The starting design is a 118-residue nanobody directed at a mycothiol-dependent maleylpyruvate isomerase metal-binding domain-containing protein from Chloroflexota. Every structure and binding outcome described here is a computed prediction rather than an experimental measurement.

Target sequence: MLPPFCGKRLNHARPRRPDDDWCTAGVCGYWSVREIVAHLASFEYALVDALGVARGSPVGPHLADLLRDGQAYNDAQVRARLGLSPAEALAEYQAVHAQTMELAAALPASLFYNTGFLLAYGSEYDLEDFIAYTFYGHKREHAAQIMVFRDAIRR

Starting nanobody: QVQLVEYGGGSVQAGGYLRLSCVASGSVSSIFSTGWYRQAPGKERELVASILSSGILIYADSVKGRFTISRDNAKNTVYLQMNSLKPEDTAVYYCAATLRRRLWMNYWGQGTQVTVSS

Backbone model:
């Protein structure tokens, strides 16, 4: 389970390094900043799949897994990235985010507003709705969790 | 915010049947999916069956043909009819719901025990 509550900083001391701050658990549930970034990267892959569906492609594997069981998707995707350094996790997020921005910019504007583009999601919802709910709001929530953590460790 | 309460667990002999109910309250119009999961001792929690708001049904292979998921929207209730029960179906059964605006999170009930004796 990945509850929305993020715990207090761990104050247990050895000399701090920038990577230590990224690997400190408890920023969101038991996740560290690195794990939050890994999680967000996995959602960018699901957005690649959603942009494909809007263009008429079949539902890709990231989006299919997310729709089937989003919490299991989170756990599996973060677990798959536990071997990444903070720099590697950030680089992956940045690369897939650049891909989603390119795909979105290339998508004809009308395709954002086709209701029922993803039937499993609901016949009255379009791609713009899906992006706003699943990606924009989602990223703002995690950015706030990271900022609370940063403020706490400056003490 | 969605609250889920499970009903209908209990003990039965192999070959018997049970019907579980999951009653949802709160922001029920926001539900994207409601499903049943189970966890046997020493095993990981697994999806049993799910019903999406679109009407799409998902079943684990181990329960196809024996279990049926259904929904009564007027009662905000999702049912799991479990027929031809086997000892390996023994587990705690959990109801879970996912909201359309938070696909990355599940809301969980507290669980109900199902025990199938030989």
């Amino acid at each position: 389970m990945l509850p929305p509550f993020c715990g207090k900083r761990l104050n247990h001391a050895r000399p701090r390094r920038p990577d230590d701050d990224w690997c400190t658990a408890g920023v969101c549930g038991y996740w560290s900043v690195r794990e939050i970034v890994a999680h967000l990267a996995s959602f960018e892959y699901a957005l690649v799949d959603a942009l494909g569906v809007a263009r008429g492609s079949p539902v890709g594997p990231h989006l299919a897994d997310l729709l089937r069981d989003g919490q299991a998707y989170n756990d599996a995707q973060v677990r798959a990235r536990l071997g990444l350094s903070p720099a590697e996790a950030l680089a992956e997020y940045q690369a897939v985010h650049a891909q989603t921005m390119e795909l979105a910019a290339a998508l004809p504007a009308s395709l954002f507003y086709n209701t029922g583009f993803l039937l499993a999601y609901g016949s009255e919802y379009d791609l713009e709705d899906f992006i706003a709910y699943t990606f924009y709001g989602h990223k703002r929530e995690h950015a706030a969790q990271i900022m609370v953590f940063r403020d706490a460790i400056r003490r | 915010q969605v609250q889920l309460v499970e009903y209908g667990g209990g003990s039965v002999q192999a070959g018997g049947y049970l019907r579980l109910s999951c009653v949802a309250s709160g922001s029920v119009s926001s539900i994207f999916s409601t499903g049943w999961y189970r966890q046997a001792p020493g095993k990981e929690r697994e999806l049993v069956a799910s019903i999406l708001s679109s009407g799409i049904l998902i079943y684990a292979d181990s329960v196809k043909g024996r279990f049926t998921i259904s929904r009564d929207n007027a009662k905000n209730t999702v049912y799991l009819q479990m027929n031809s029960l086997k000892p390996e179906d023994t587990a705690v059964y959990y109801c879970a719901a996912t909201l359309r605006r938070r696909l990355w999170m599940n809301y969980w009930g507290q669980g109900t025990q199902v025990t199938v004796s030989s």

Residues are numbered sequentially along each chain, not by an antibody numbering scheme.

The nanobody sits on a mostly helical surface, with CDR3 supplying much of the interface. Its W104 lies against target F43, T134 and H138 and forms a backbone hydrogen bond with N74. Binder R100 and L103 meet target Y121, R101 hydrogen-bonds to target Y133, and R102 pairs with target E141.

In CDR1, F32 rests against target L67 and Y121. In CDR2, L52, S54 and I56 gather around target A120, while I58 leans on target R68. Framework residues Y37 and W108 hydrogen-bond to target D69 and Q71, respectively, and N106 of CDR3 also engages Q71.

## Variant 1: S30Y+R100K

With S30Y in CDR1 and R100K in CDR3, the modelled interface improves. Lysine keeps the arginine's contacts with target Y121 and Y125. It gives up one hydrogen bond to the Y121 backbone but forms a salt bridge with target E124. Y30 only grazes Y125, where serine had no steady contact.

The new charge pair is a plausible source of the gain, although the two replacements are not separated and other contacts shift, with binder L103 now reaching target T134. This variant becomes the current lead.

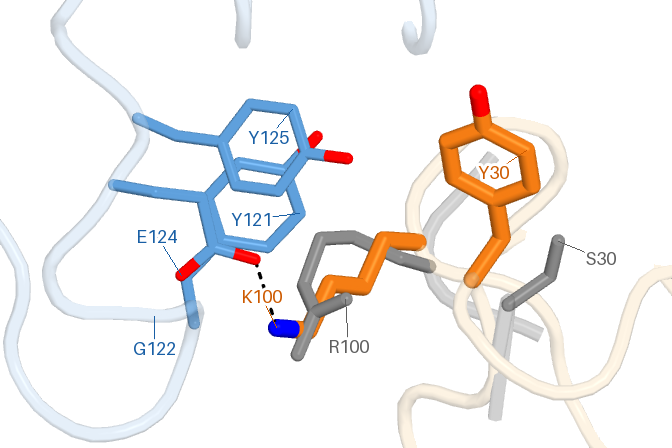
R100K and S30Y near target Y121, G122, E124 and Y125, with old side chains in gray, new ones in orange and target residues in blue. Throughout, dashed lines are the polar contacts of just the one model drawn; the discussion ignores those that don't recur across predictions.

## Variant 2: I58E

The CDR2 replacement I58E is predicted to bind far worse than the current lead. Glutamate stays against target R68, as isoleucine did, and adds a salt bridge to it. Elsewhere, binder N106 and W108 gain hydrogen bonds to target Q71, while Y37, L47 and L103 each lose a contact.

These changes do not clearly explain so large a loss. Arginine has a hydrocarbon stem as well as a charged tip, and a nonpolar neighbor may suit it better here than a carboxylate that must shed water. A new salt bridge is no guarantee of improvement, and I58 stays.

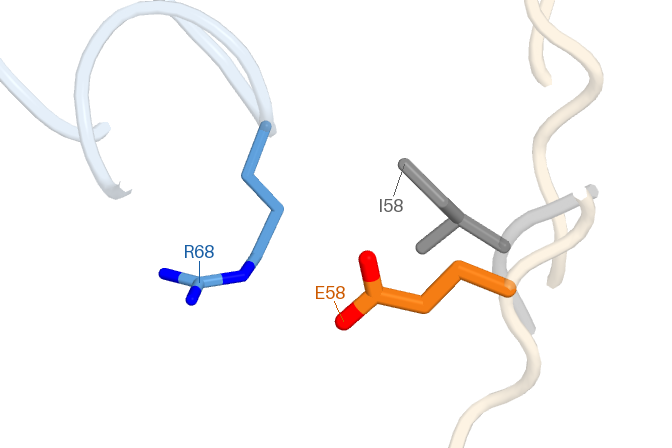
I58E beside target R68.

## Variant 3: S53T

S53T, also in CDR2, is expected to give a weaker binder. Serine only brushes target Y121, and threonine brushes both A120 and Y121. Its extra methyl group could constrain the loop, but the contacts offer no real explanation. The lead keeps serine.

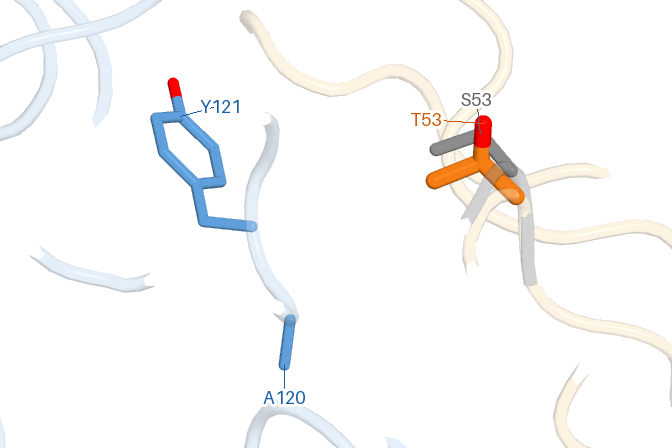
S53T near target A120 and Y121.

## Variant 4: L103W

When L103W enlarges this CDR3 side chain, the modelled interface deteriorates sharply. Leucine fits against target Y121, F130 and T134. Tryptophan meets all three, extends to L66 and L67, and hydrogen-bonds to T134.

However, binder K100 loses its backbone hydrogen bond to target Y121, and the framework residues Y37 and L47 lose contacts with Q71 and D69. The large ring may be accommodated only by shifting the nanobody, so that touching more of the target yields a poorer overall fit. Leucine is retained.

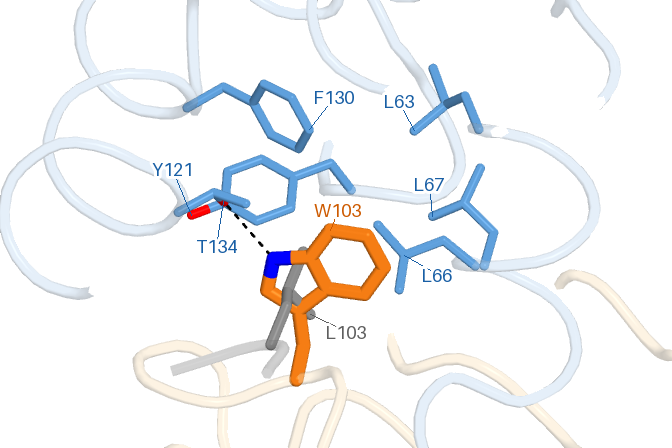
L103W among target L63, L66, L67, Y121, F130 and T134.

## Variant 5: T34M+L52F

Combining T34M in CDR1 with L52F in CDR2 is predicted to impair binding severely. Position 34 has no steady target contact with either side chain. L52 lightly touches target L67 and A120, whereas phenylalanine settles against R68, and binder Y37, L47 and L103 each lose a contact.

Both replacements add bulk, which might disturb the loops or their seating, but neither can be blamed individually. Neither is kept.

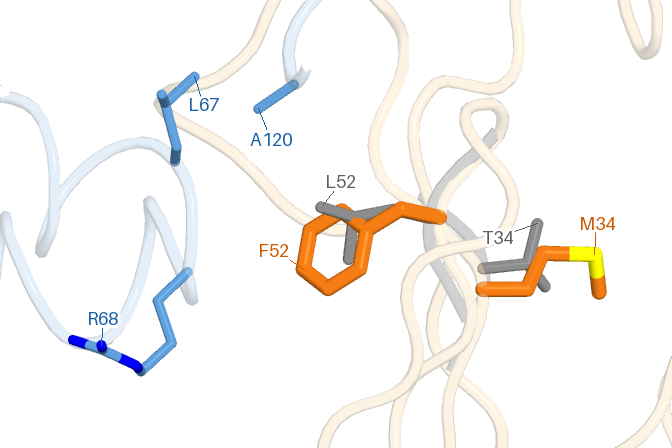
L52F and T34M, shown with target L67, R68 and A120.

## Variant 6: I58P+W104L

The variant carrying I58P in CDR2 and W104L in CDR3 is expected to be a much weaker binder. It has no reliable modelled position on the target, so new contacts cannot be assigned.

In the lead, I58 rests on target R68, while W104 spans target F43, T134, H138 and E141 and hydrogen-bonds to N74 and E141. Leucine lacks the indole's broad face and its hydrogen-bond donor, and proline restricts the backbone and removes an amide hydrogen. Either could be damaging, and both are discarded.

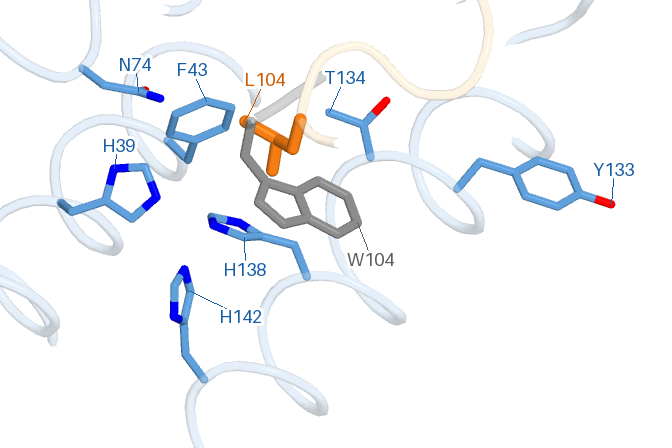
W104L with target H39, F43, N74, Y133, T134, H138 and H142.

## Variant 7: S53G+R101H

S53G in CDR2 together with R101H in CDR3 is predicted to bind far worse. Here too, the nanobody cannot be placed with confidence. The lead's R101 lies along target Y133 and hydrogen-bonds to it, while S53 makes only a glancing contact with target Y121.

Histidine is shorter than arginine and usually uncharged, and glycine makes a loop more flexible. Their separate effects are unknown, and the lead is unchanged.

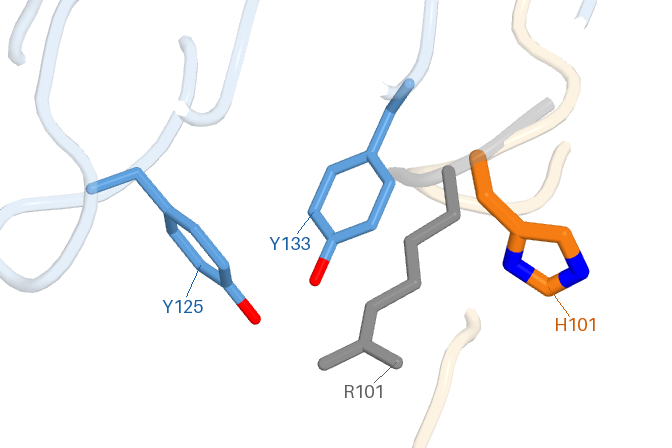
R101H near target Y125 and Y133.

## Variant 8: N106T

The single CDR3 replacement N106T is predicted to improve binding. Asparagine makes only slight contact with target Q71 in the lead, whereas threonine hydrogen-bonds to it. Binder Y37 loses its contact with the same glutamine.

The short, branched side chain probably presents a hydrogen-bonding partner in a suitable position for Q71. Because nothing else is replaced, the gain belongs to N106T, which joins Y30 and K100 in the current lead.

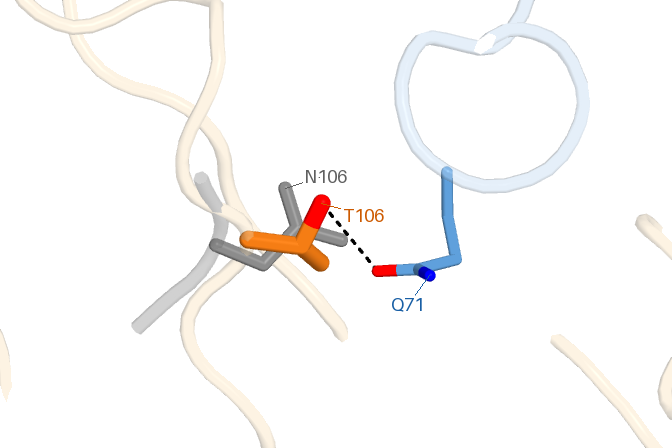
N106T beside target Q71.

## Variant 9: L103M+W104R

With the adjacent CDR3 replacements L103M+W104R, the modelled interface deteriorates greatly. No dependable binding arrangement emerges.

The original leucine and tryptophan together cover a largely aromatic patch that includes target F43, Y121, F130 and H138. Methionine is nonpolar but more flexible than leucine. Arginine could in principle pair with target E141, but would bring a charge into the space occupied by the indole. The result suggests that this patch prefers the original pair, which is retained.

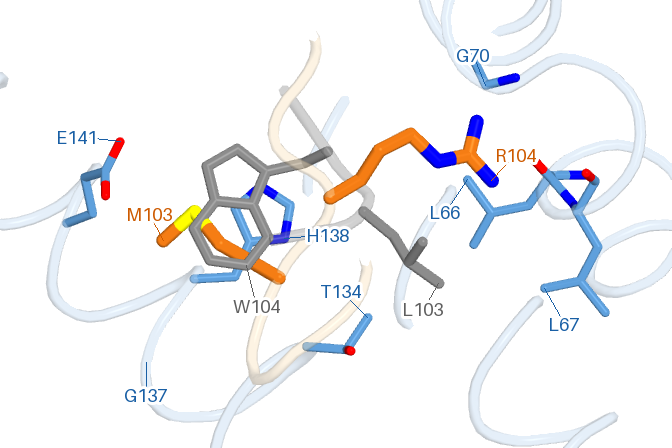
W104R and L103M, with the variant laid onto the earlier design's pose, near target L66, L67, G70, T134, G137, H138 and E141.

## Variant 10: K100G+R101S

Shortening two CDR3 side chains through K100G+R101S gives a variant that is predicted to bind worse. In the current lead, K100 forms a salt bridge with target E124 and R101 forms another with target D129. Both vanish, along with the lysine's packing against Y121 and Y125.

G100 makes a backbone hydrogen bond to target Y121 and S101 still touches Y133, but binder T106 loses its hydrogen bond to Q71. The loop can evidently dock without the two charges, though they appear to help on this acidic part of the target. Both basic residues stay.

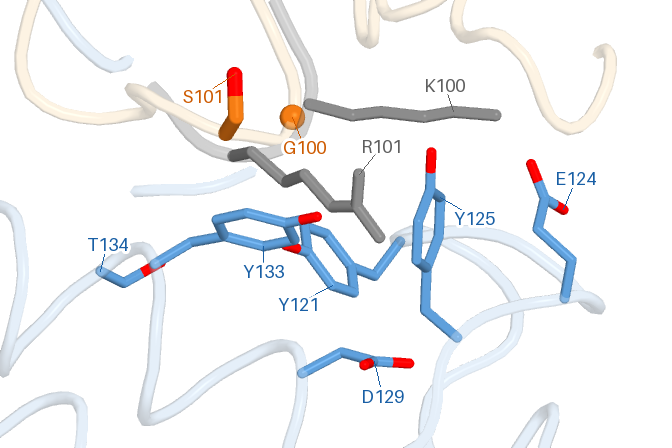
K100G and R101S with target Y121, E124, Y125, D129, Y133 and T134.

## Variant 11: K100R+R101G+T106N

K100R+R101G+T106N, all in CDR3, is expected to make a weaker binder. Positions 100 and 106 return to their starting residues. R100 hydrogen-bonds to target Y125 and the Y121 backbone but lacks the salt bridge to E124. G101 loses the pairing with target D129 and scarcely reaches Y133, while N106 engages Q71 through a backbone hydrogen bond.

Binder L103 also slips away from target Y121 and F130. Losing the same two salt bridges as in variant 10 supports their value, without isolating it. The lead stands.

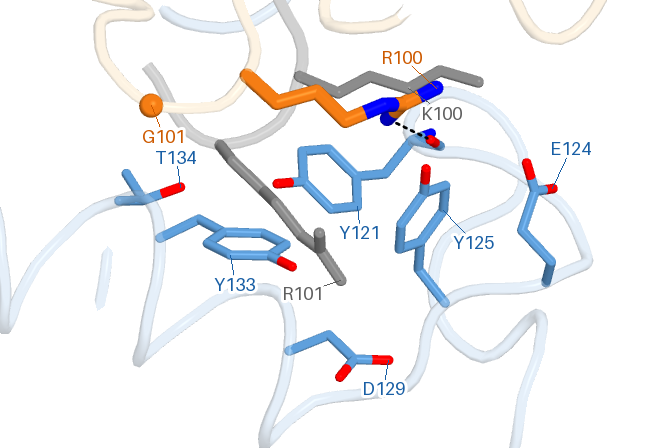
K100R and R101G with target Y121, E124, Y125, D129, Y133 and T134.

## Variant 12: Y30S+F32Y+M105T

Y30S and F32Y in CDR1, joined by M105T in CDR3, give a variant that is predicted to bind better. Y32 preserves the phenylalanine's contacts with target L67 and Y121 and adds a hydrogen bond to the L67 backbone. Restoring S30 sacrifices only a faint contact with target Y125, and T105 just reaches target E141, where methionine had no steady partner.

Binder R101 and W104 also gain contacts with target Y125 and Y133, respectively, although L103 leaves T134. The tyrosine hydroxyl is an appealing explanation, since it adds a polar bond while preserving the ring's fit, but the credit cannot be divided. All three replacements enter the current lead.

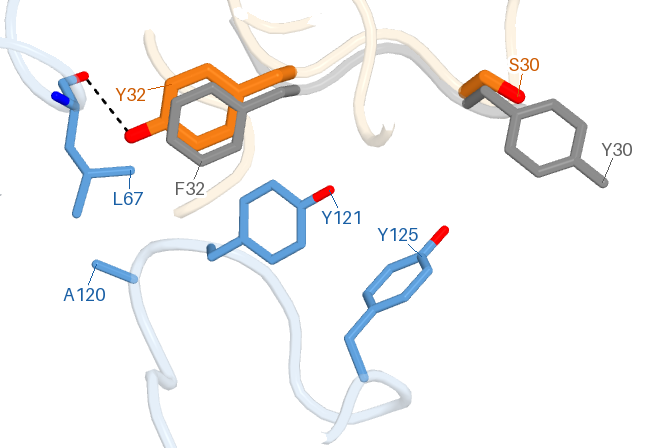
F32Y and Y30S near target L67, A120, Y121 and Y125.

## Variant 13: Y32V+L103R+T106S

Y32V in CDR1 with L103R+T106S in CDR3 is predicted to impair binding heavily. The nanobody adopts a different pose. V32 now lies against target G83 and L84, and R103 touches target L82 and pairs with target E35, close to the like charge of target R34. S106 has no steady contact.

Removing an aromatic ring and putting a charge in place of leucine probably makes the original site around target L67, Y121 and F130 unattractive. The variant is set aside.

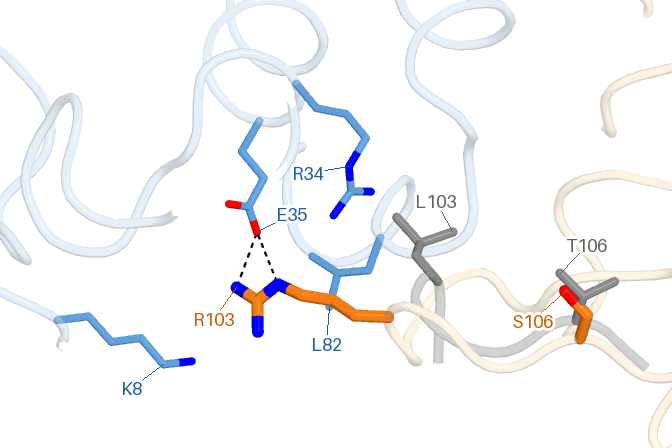
L103R and T106S, with the old binder laid onto the new pose, shown with target K8, R34, E35 and L82.

## Variant 14: R101Y+L103G

A much weaker binder is expected from the CDR3 pair R101Y+L103G. Its position on the target is too uncertain to describe. Tyrosine cannot reproduce the salt bridge from R101 to target D129, and glycine has no side chain to fill the leucine's place against target Y121 and F130. Either loss could unsettle the loop, and neither replacement is carried forward.

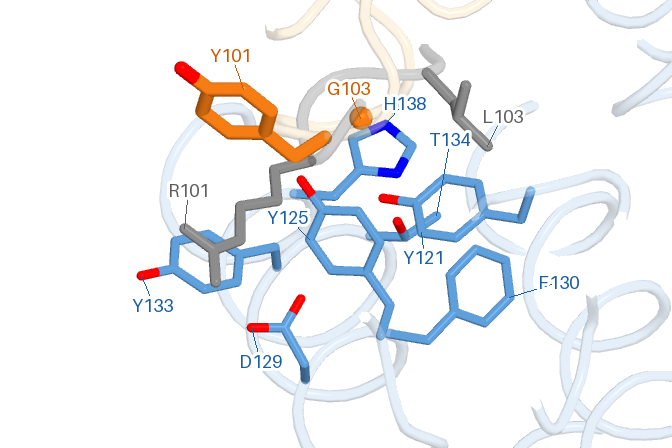
L103G and R101Y, with the variant laid onto the earlier design's pose, near target Y121, Y125, D129, F130, Y133, T134 and H138.

## Variant 15: Y32N+I58T+R101V

With Y32N+I58T+R101V, one replacement in each CDR, the modelled interface deteriorates markedly. N32 only skims target L67 and A120, losing the tyrosine's packing and hydrogen bond. T58 still meets target R68. V101 keeps contact with target Y133 but loses Y121, Y125 and the D129 salt bridge.

The framework salt bridge between binder E44 and target R79 also disappears. The smaller side chains probably leave too little support around Y121, and the lead is retained.

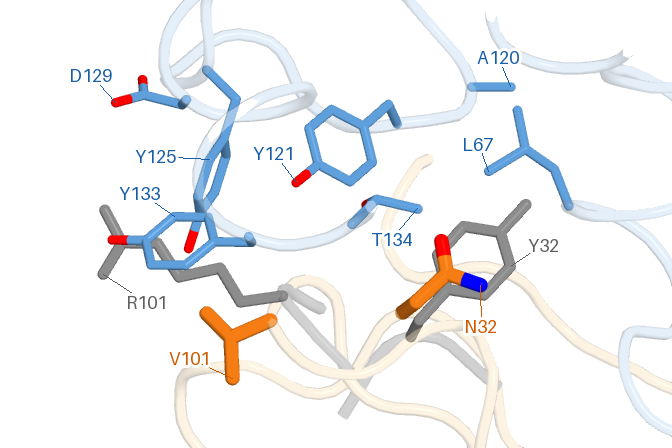
R101V and Y32N with target L67, A120, Y121, Y125, D129, Y133 and T134.

## The resulting design

The best design is variant 12, which differs from the start by F32Y+R100K+M105T+N106T. It is predicted to bind far better than the starting nanobody, and its interface is modelled with confidence.

Final nanobody: QVQLVEYGGGSVQAGGYLRLSCVASGSVSSIYSTGWYRQAPGKERELVASILSSGILIYADSVKGRFTISRDNAKNTVYLQMNSLKPEDTAVYYCAATLKRRLWTTYWGQGTQVTVSS

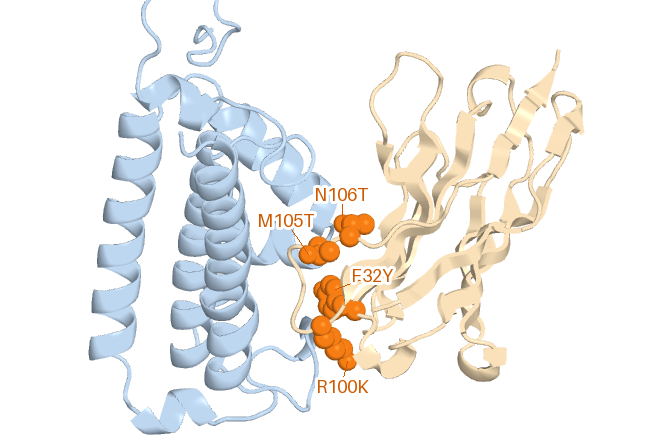
The whole final complex, with the target in pale blue, the binder in pale orange and the side chains that differ from the start as orange spheres.

## What this target wants from a binder

The predictions favor a CDR3 with a nonpolar center and charged neighbors. Binder W104 covers target F43, Y133, T134, H138 and E141, while a moderately sized leucine at 103 fits against Y121 and F130. Basic residues K100, R101 and R102 pair with target E124, D129 and E141, respectively. The evidence for W104 and R101 comes from combined replacements, and R102 is never varied.

Around this core, the models favor tyrosine at binder position 32 against target L67 and Y121, isoleucine at 58 against R68, and threonine at 106 to hydrogen-bond with Q71. The framework contributes as well, with Y37 bonding to target D69, and E44 and R45 pairing with target R79 and D75.

The predictions argue against tryptophan at 103, glutamate at 58 and threonine at 53, each unfavorable on its own. They also discourage combinations that remove the ring at 32, the charge at 101 or the original side chains at 103 and 104. Modest changes that add a polar interaction while preserving the existing fit fare best in these models.